# Side-chain swaps in an antibody against a yeast KH domain

The starting design is an antibody Fv modelled against a KH domain of heterogeneous nuclear rnp K-like protein 2 from Saccharomyces cerevisiae. Every structure and effect on binding here comes from computation rather than measurement.

Target: IGYVRLIVANSHISSIIGKAGATIKSLINKHGVKIVASKDFLPASDERIIEIQGFPGSITNVLIEI

Starting design: VH: QVQLQESGPGLVKPSETLSLTCTVSGGSFSSGKYYWGWIRQPPGKGLEWIGSISYSGSTKYNPSLKSRVTISVDTSKNQFSLKMNSMTAADTAVYYCARFPHDGWITLGEPNDSYIDYWGQGTLVTVSS VL: QSALTQPPSVSGAPGQRVAISCTGSSANSDFGNYIHWYQQLPRTAPKLLIYGGNKRASGVPDRFSGSQSGTSASLVITGLQPEDEADYFCQSSDFLGTYLVFGTGTKVTVL

Structure prediction before any mutation:
Amino acid sequence: IGYVRLIVANSHISSIIGKAGATIKSLINKHGVKIVASKDFLPASDERIIEIQGFPGSITNVLIEI
Amino acid sequence: QVQLQESGPGLVKPSETLSLTCTVSGGSFSSGKYYWGWIRQPPGKGLEWIGSISYSGSTKYNPSLKSRVTISVDTSKNQFSLKMNSMTAADTAVYYCARFPHDGWITLGEPNDSYIDYWGQGTLVTVSS
Amino acid sequence: QSALTQPPSVSGAPGQRVAISCTGSSANSDFGNYIHWYQQLPRTAPKLLIYGGNKRASGVPDRFSGSQSGTSASLVITGLQPEDEADYFCQSSDFLGTYLVFGTGTKVTVL
């Protein structure tokens, strides 16, 4: 199990999530990963921390799609 | 037990700025485990979330109000505040301060919790010429 | 932000069961998040009643229950009492928990 953290604009995360979360749910199920986002924005920004957890190959495939 | 108390003027003239303060007592303000926010309710009508702030100053605002709202925190006084510019008659409402539990992370693809566990008593703000 | 839809009013006699629905802004959309419920007695501040879809807040009688499935949620009051006459609001958030949205409100009248 590996972990990767990214800093991502809130608007980009919204795009990844898709309507009613359909896109993000499909991504998680397709690759077998867990994805968490920080509730707080980073200081003076509209950016969040995203953490992707899973097997290294699965994380890589998620990163390619986002 | 946590208590929230709104303070500020009950009457505001049109075009002026509303300034309200919420004083938090009974602990928890500095814990980082909560967002602190403002909700309003026009007389006889429903509830509208205005915005929230964390102890560290991270803010979130209702997009329909964002252009004229500022929420800030004063950690030395255990207070957070609301400023709302360009008040009109439509802004006449009871204004509540509120506490929201904050768990730090959102698991994407699963439901999350964003609820109010404590409300202030509310303060009526009337916008009148 | 779109409000969650609730019936404007429901009524019942003491001892009866009433149910209040809460539906997302789109009839076909998933809520995405838990639904919470608040009770507002006349001329008072709202108070948390149900959170996380079905959990009762401290001190709330077990005649209040919440459920959530798909695009809808429900608050049920069994054994209706005169003191239950109040406005009831559901509430949720957007998918990231960035923005909060309230339901339109339901007045419960005890006959």

Binder residues carry VH or VL and are numbered sequentially along each chain; unlabelled residues are the target's. CDR-H3 lies along the strand from I35 to S38, CDR-H1 and CDR-H2 meet the loop from K39 to F41, and CDR-L3 reaches I13, I17 and R48. This design is the initial running best.

## Mutant 1

Q: VH I106 hydrogen-bonds to A37 through the backbone and leans on K39, while VH G109 grazes I24, K25 and I28. Does VH I106T with VH G109F enhance predicted affinity?

A: No, it is greatly diminished. No reliable bound arrangement emerges, leaving no contacts to explain why. A phenyl ring may crowd the helix.

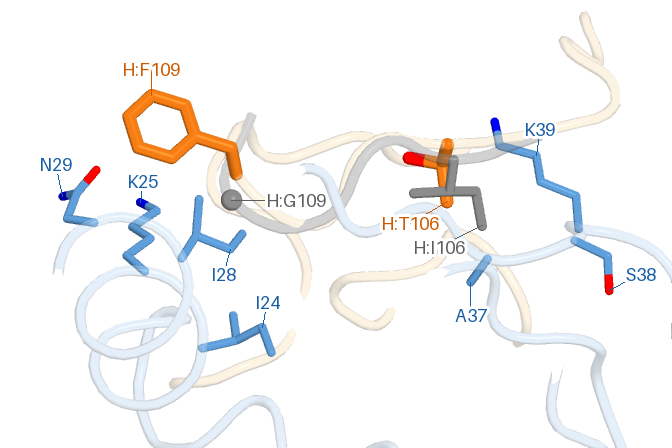
VH I106T and VH G109F near I24, K25, I28, A37 and K39, with old side chains gray, new ones orange and target residues blue. Each close-up shows one of several predicted models, with close polar atoms joined by dashes; some don't hold up in repeat predictions, and the text doesn't count them.

## Mutant 2

Q: Suppose the same positions take VH I106P and VH G109A. Would the predicted binding be poorer?

A: Yes, far poorer. Proline keeps the A37 bond but leaves K39, and alanine only brushes the helix. Contacts with R5 and I13 also go, suggesting that stiffening the loop shifts the wider fit.

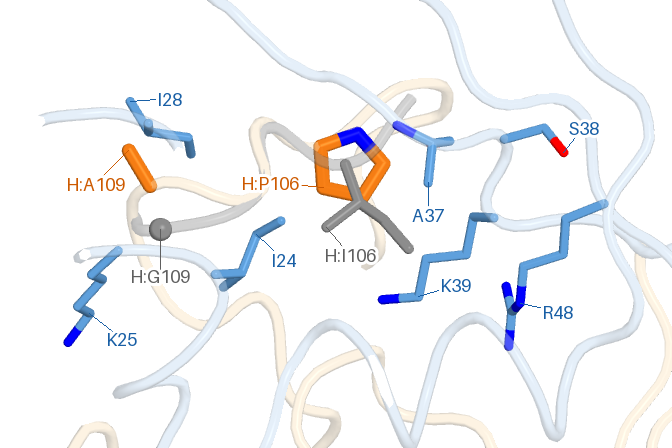
VH I106P and VH G109A near K25, I28, A37 and K39.

## Mutant 3

Q: VH W105 covers R5, V36, A37, S38 and I49, and VL T98 hydrogen-bonds to R48. Is VH W105I with VL T98W predicted to bind more poorly than the running best?

A: Yes, much more poorly. The model cannot place it with confidence. Isoleucine may be too small to replace the broad ring, or the new tryptophan too bulky beside R48.

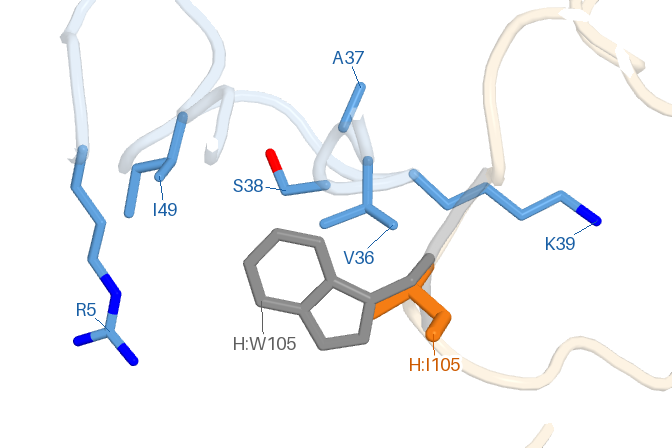
VH W105I near R5, V36, A37, S38 and I49.

## Mutant 4

Q: VH I106 meets A37 and K39; VH L108 rests against I24 and I35 and bonds to the I35 backbone. Does VH I106Y with VH L108K enhance predicted affinity?

A: No, it falls sharply, and the placement is uncertain. Putting lysine's charge among isoleucines is one plausible cost.

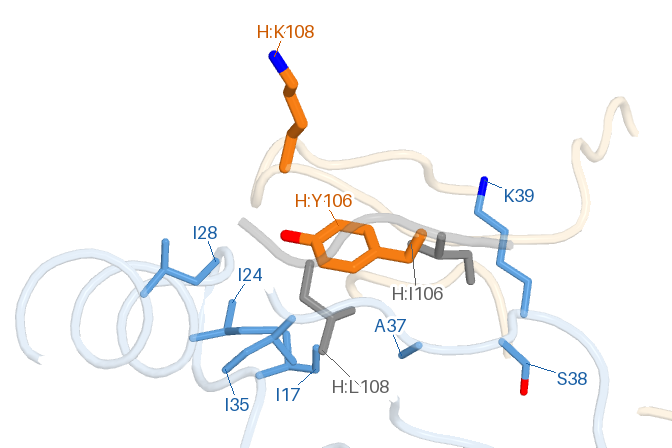
VH I106Y and VH L108K near I24, I35, A37 and K39.

## Mutant 5

Q: VH K60 bonds to the K39 backbone near the like-charged R48, and VL L96 nestles against I13, I17 and R48. With VH K60Y and VL L96D, would predicted binding be poorer?

A: Yes, poorer. Tyrosine hydrogen-bonds to D40 and aspartate forms a salt bridge with R48, but VL T98 loses its R48 bond. The new polar links probably cannot repay the lost hydrophobic contact with I13 and I17.

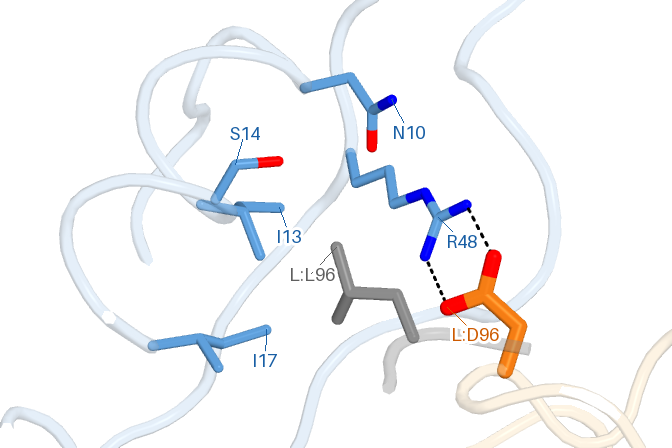
VL L96D near I13, I17 and R48.

## Mutant 6

Q: VH Y35 hydrogen-bonds to D40 and the K39 backbone; VH H102 lies against K39 and bonds to D40. Is VH Y35D with VH H102R a poorer predicted binder?

A: No, a better one, and it becomes the running best. Arginine stays against K39 and forms a salt bridge with D40, while VL L96 gains a backbone bond to R48. The bridge may outweigh the new aspartate's closeness to D40, though neither swap is tested alone.

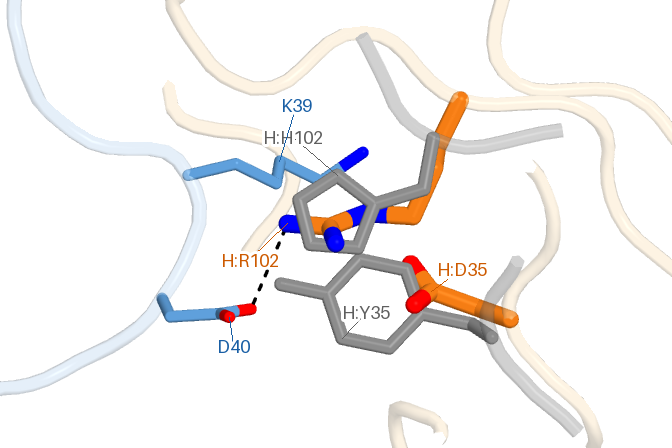
VH H102R and VH Y35D near K39 and D40.

## Mutant 7

Q: VL N28 has no lasting target contact, while VL L96 touches I13, I17 and R48. Does VL N28V with VL L96E enhance predicted affinity?

A: No, it is greatly diminished. Valine adds no contact. Glutamate hydrogen-bonds to S14 but abandons both isoleucines, and VL F95 loses I17. As with aspartate, an acid seems ill suited to this nonpolar patch.

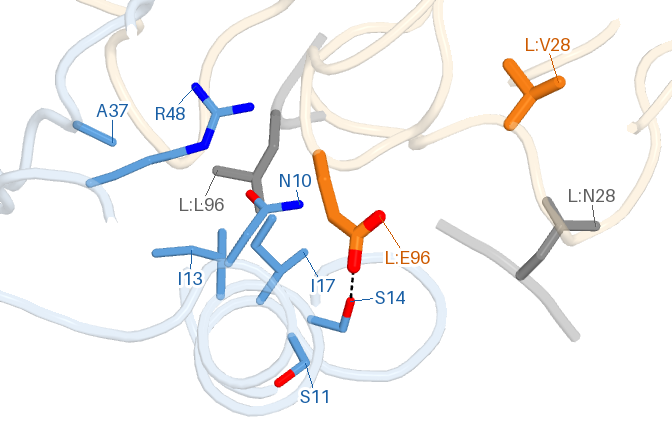
VL L96E and VL N28V, with target residues including I13, S14, I17 and R48.

## Mutant 8

Q: VH S54 and VH S56 both skim D40. Suppose they take VH S54T and VH S56T. Would predicted binding be poorer?

A: Yes, far poorer. Neither threonine gains a contact, and VH S58 loses its bond to the F41 backbone. Branching may distort CDR-H2, but the contacts hardly explain so large a drop.

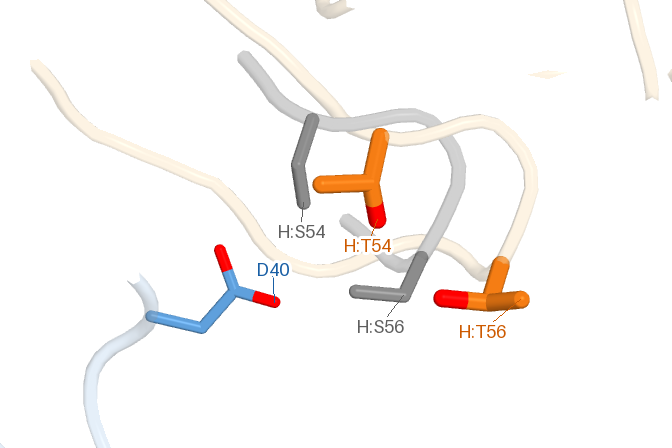
VH S54T and VH S56T near D40.

## Mutant 9

Q: VH S54 skims D40, and VH G109 grazes the helix at I24, K25 and I28. Is VH S54L with VH G109D a poorer predicted binder?

A: Yes, much poorer. Leucine makes only glancing contact, and aspartate presses against nonpolar I28. Links to F41 and I13 disappear, so these positions may have little room for larger side chains.

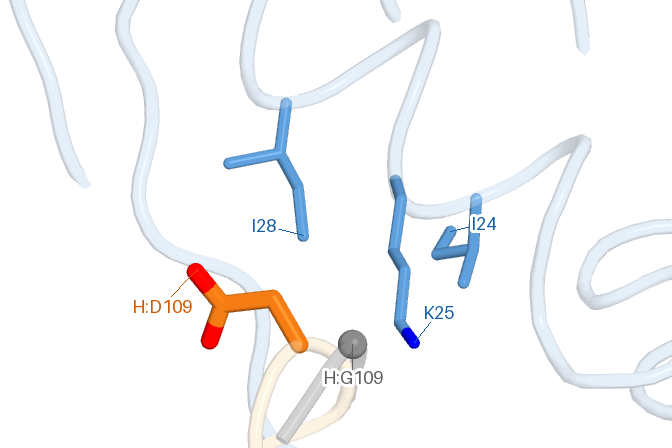
VH G109D near I24, K25 and I28.

## Mutant 10

Q: VH L108 rests against I24 and I35, and VL F95 against I17 and A20. Does VH L108V with VL F95H enhance predicted affinity?

A: No, it is diminished. Valine keeps leucine's contacts and adds I17 and V36, while histidine loses A20. The more polar ring may suit this hydrophobic surface less well.

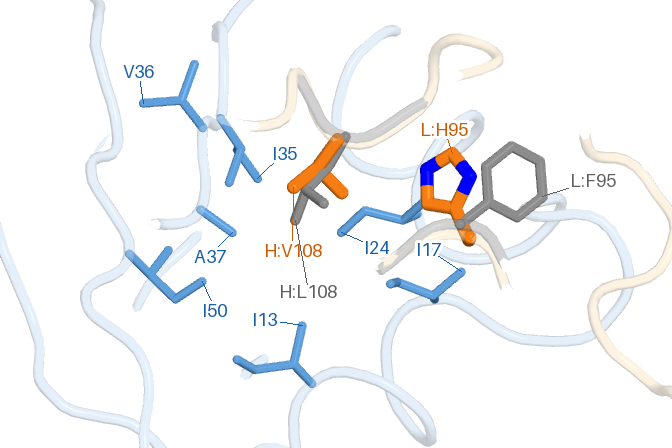
VH L108V and VL F95H near I17, I24, I35 and V36.

## Mutant 11

Q: VH S58 sits against D40 and bonds to the F41 backbone; VL A27 has no lasting contact. With VH S58H and VL A27G, would predicted binding be poorer?

A: Yes, far poorer. Histidine bonds to D40 in place of F41, glycine adds no contact, and VL loses links to A20 and R48. Serine's short reach may fit this loop better.

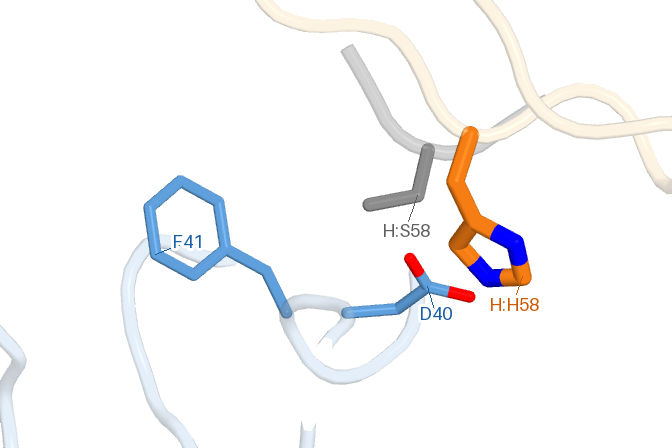
VH S58H near D40 and F41.

## Mutant 12

Q: VH G104 pairs backbone to backbone with K39, and VH T107 brushes K34, I35 and V36. Is VH G104D with VH T107E a poorer predicted binder?

A: No, a better one, and both swaps join the running best. Aspartate preserves the backbone bond, and glutamate lies against K34. Acids beside lysines plausibly help, although neither new side chain forms a salt bridge.

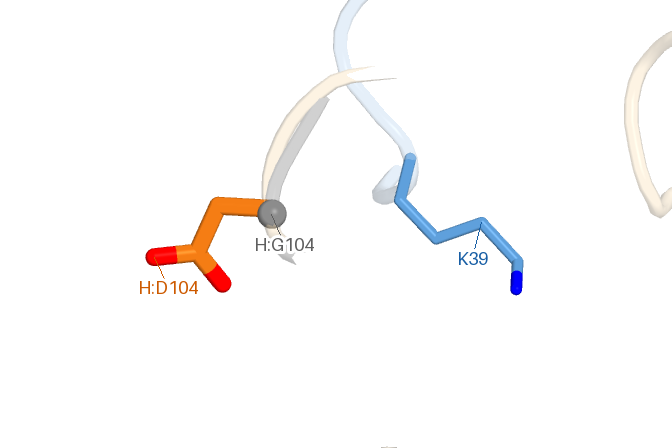
VH G104D near K39.

## Mutant 13

Q: VH D35, near D40, now forms a salt bridge with K39; VH K60 bonds to the K39 backbone and touches F41. Does VH D35I with VH K60Y enhance predicted affinity?

A: No, it falls sharply. Isoleucine merely leans on K39, while tyrosine bonds to D40 and F41. Losing both the salt bridge and the bond to the K39 backbone probably outweighs those gains.

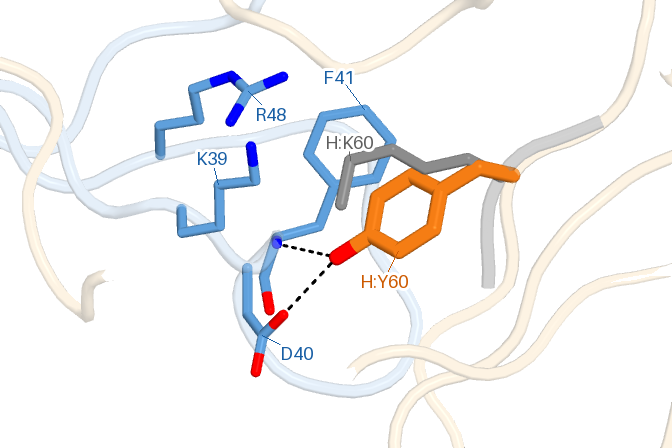
VH K60Y near K39, D40, F41 and R48.

## Mutant 14

Q: VH D104 bonds to the K39 backbone, and VL S29 has no lasting contact. Suppose VH D104E and VL S29D are present. Would predicted binding be poorer?

A: Yes, poorer. The backbone bond survives and the new aspartate reaches K19, so the contacts do not explain the decline.

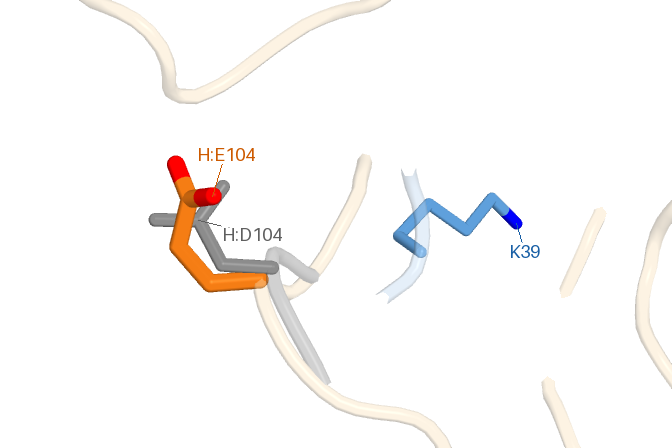
VH D104E near K39.

## Mutant 15

Q: VH D104 bonds to the K39 backbone, and VL F31 rests on A20. Is VH D104P with VL F31Y a poorer predicted binder?

A: Yes, poorer. Proline keeps the bond, but tyrosine only grazes A20, which VL F95 also loses. Looser contact there, or the missing negative charge, could be responsible.

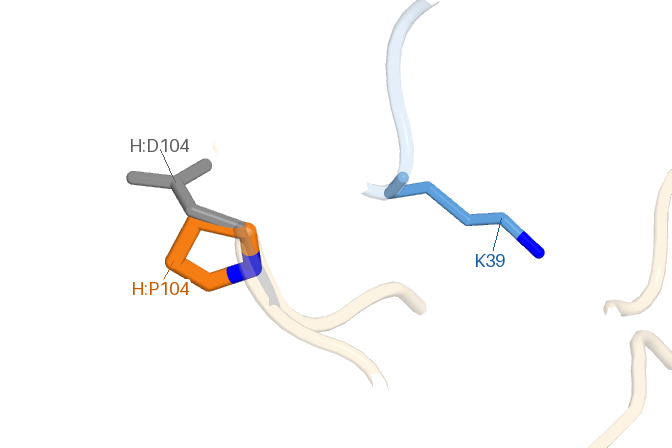
VH D104P near K39.

## Mutant 16

Q: VH S56 skims D40, while VH R102 lies against K39 and forms a salt bridge with D40. Does VH S56H with VH R102W enhance predicted affinity?

A: No, it is greatly diminished. Histidine gains nothing, and tryptophan covers K39 and D40 without offering a charge. A new bond from VH S54 to D40 apparently cannot replace the salt bridge.

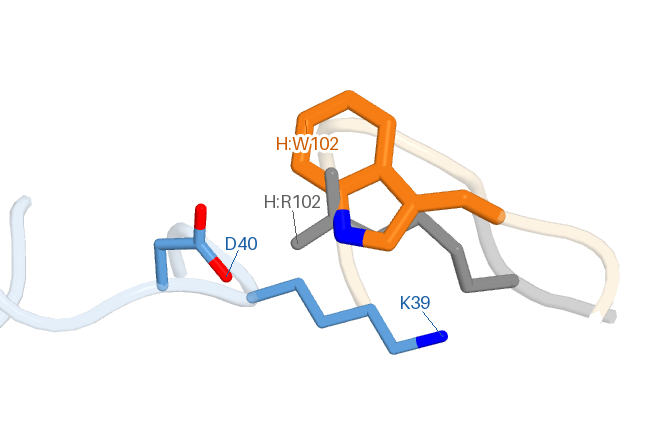
VH R102W near K39 and D40.

## What the target wants

The best design overall is mutant 12, carrying VH Y35D, H102R, G104D and T107E. It is predicted to bind far better than the start, with a confidently modelled interface.

Final design: VH: QVQLQESGPGLVKPSETLSLTCTVSGGSFSSGKYDWGWIRQPPGKGLEWIGSISYSGSTKYNPSLKSRVTISVDTSKNQFSLKMNSMTAADTAVYYCARFPRDDWIELGEPNDSYIDYWGQGTLVTVSS VL: QSALTQPPSVSGAPGQRVAISCTGSSANSDFGNYIHWYQQLPRTAPKLLIYGGNKRASGVPDRFSGSQSGTSASLVITGLQPEDEADYFCQSSDFLGTYLVFGTGTKVTVL

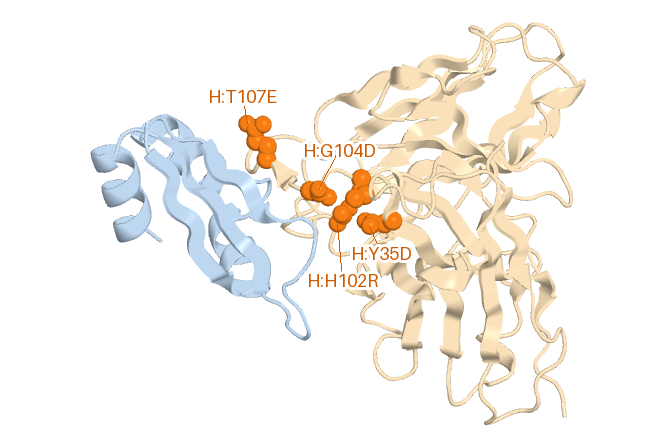
The final complex, with the target pale blue, the binder pale orange and side chains that differ from the start as orange spheres.

Because swaps come in pairs, each position's preference is an inference. The predictions favor complementary charges: arginine at VH 102 for D40, aspartate at VH 35 and VH 104 around K39, and glutamate at VH 107 beside K34.

They also favor keeping CDR-H3's backbone pairing with I35, A37 and K39, along with the broad ring of VH W105 and the aliphatic VH I106 and VH L108. VL F31, VL F95 and VL L96 supply nonpolar cover for A20, I17 and I13, while VH S58, VH K60 and VL T98 supply hydrogen bonds to F41, K39 and R48.

The predictions argue against charges facing the target's isoleucines, larger side chains at VH G109 or the CDR-H2 serines, and trading salt bridges at K39 and D40 for bulk.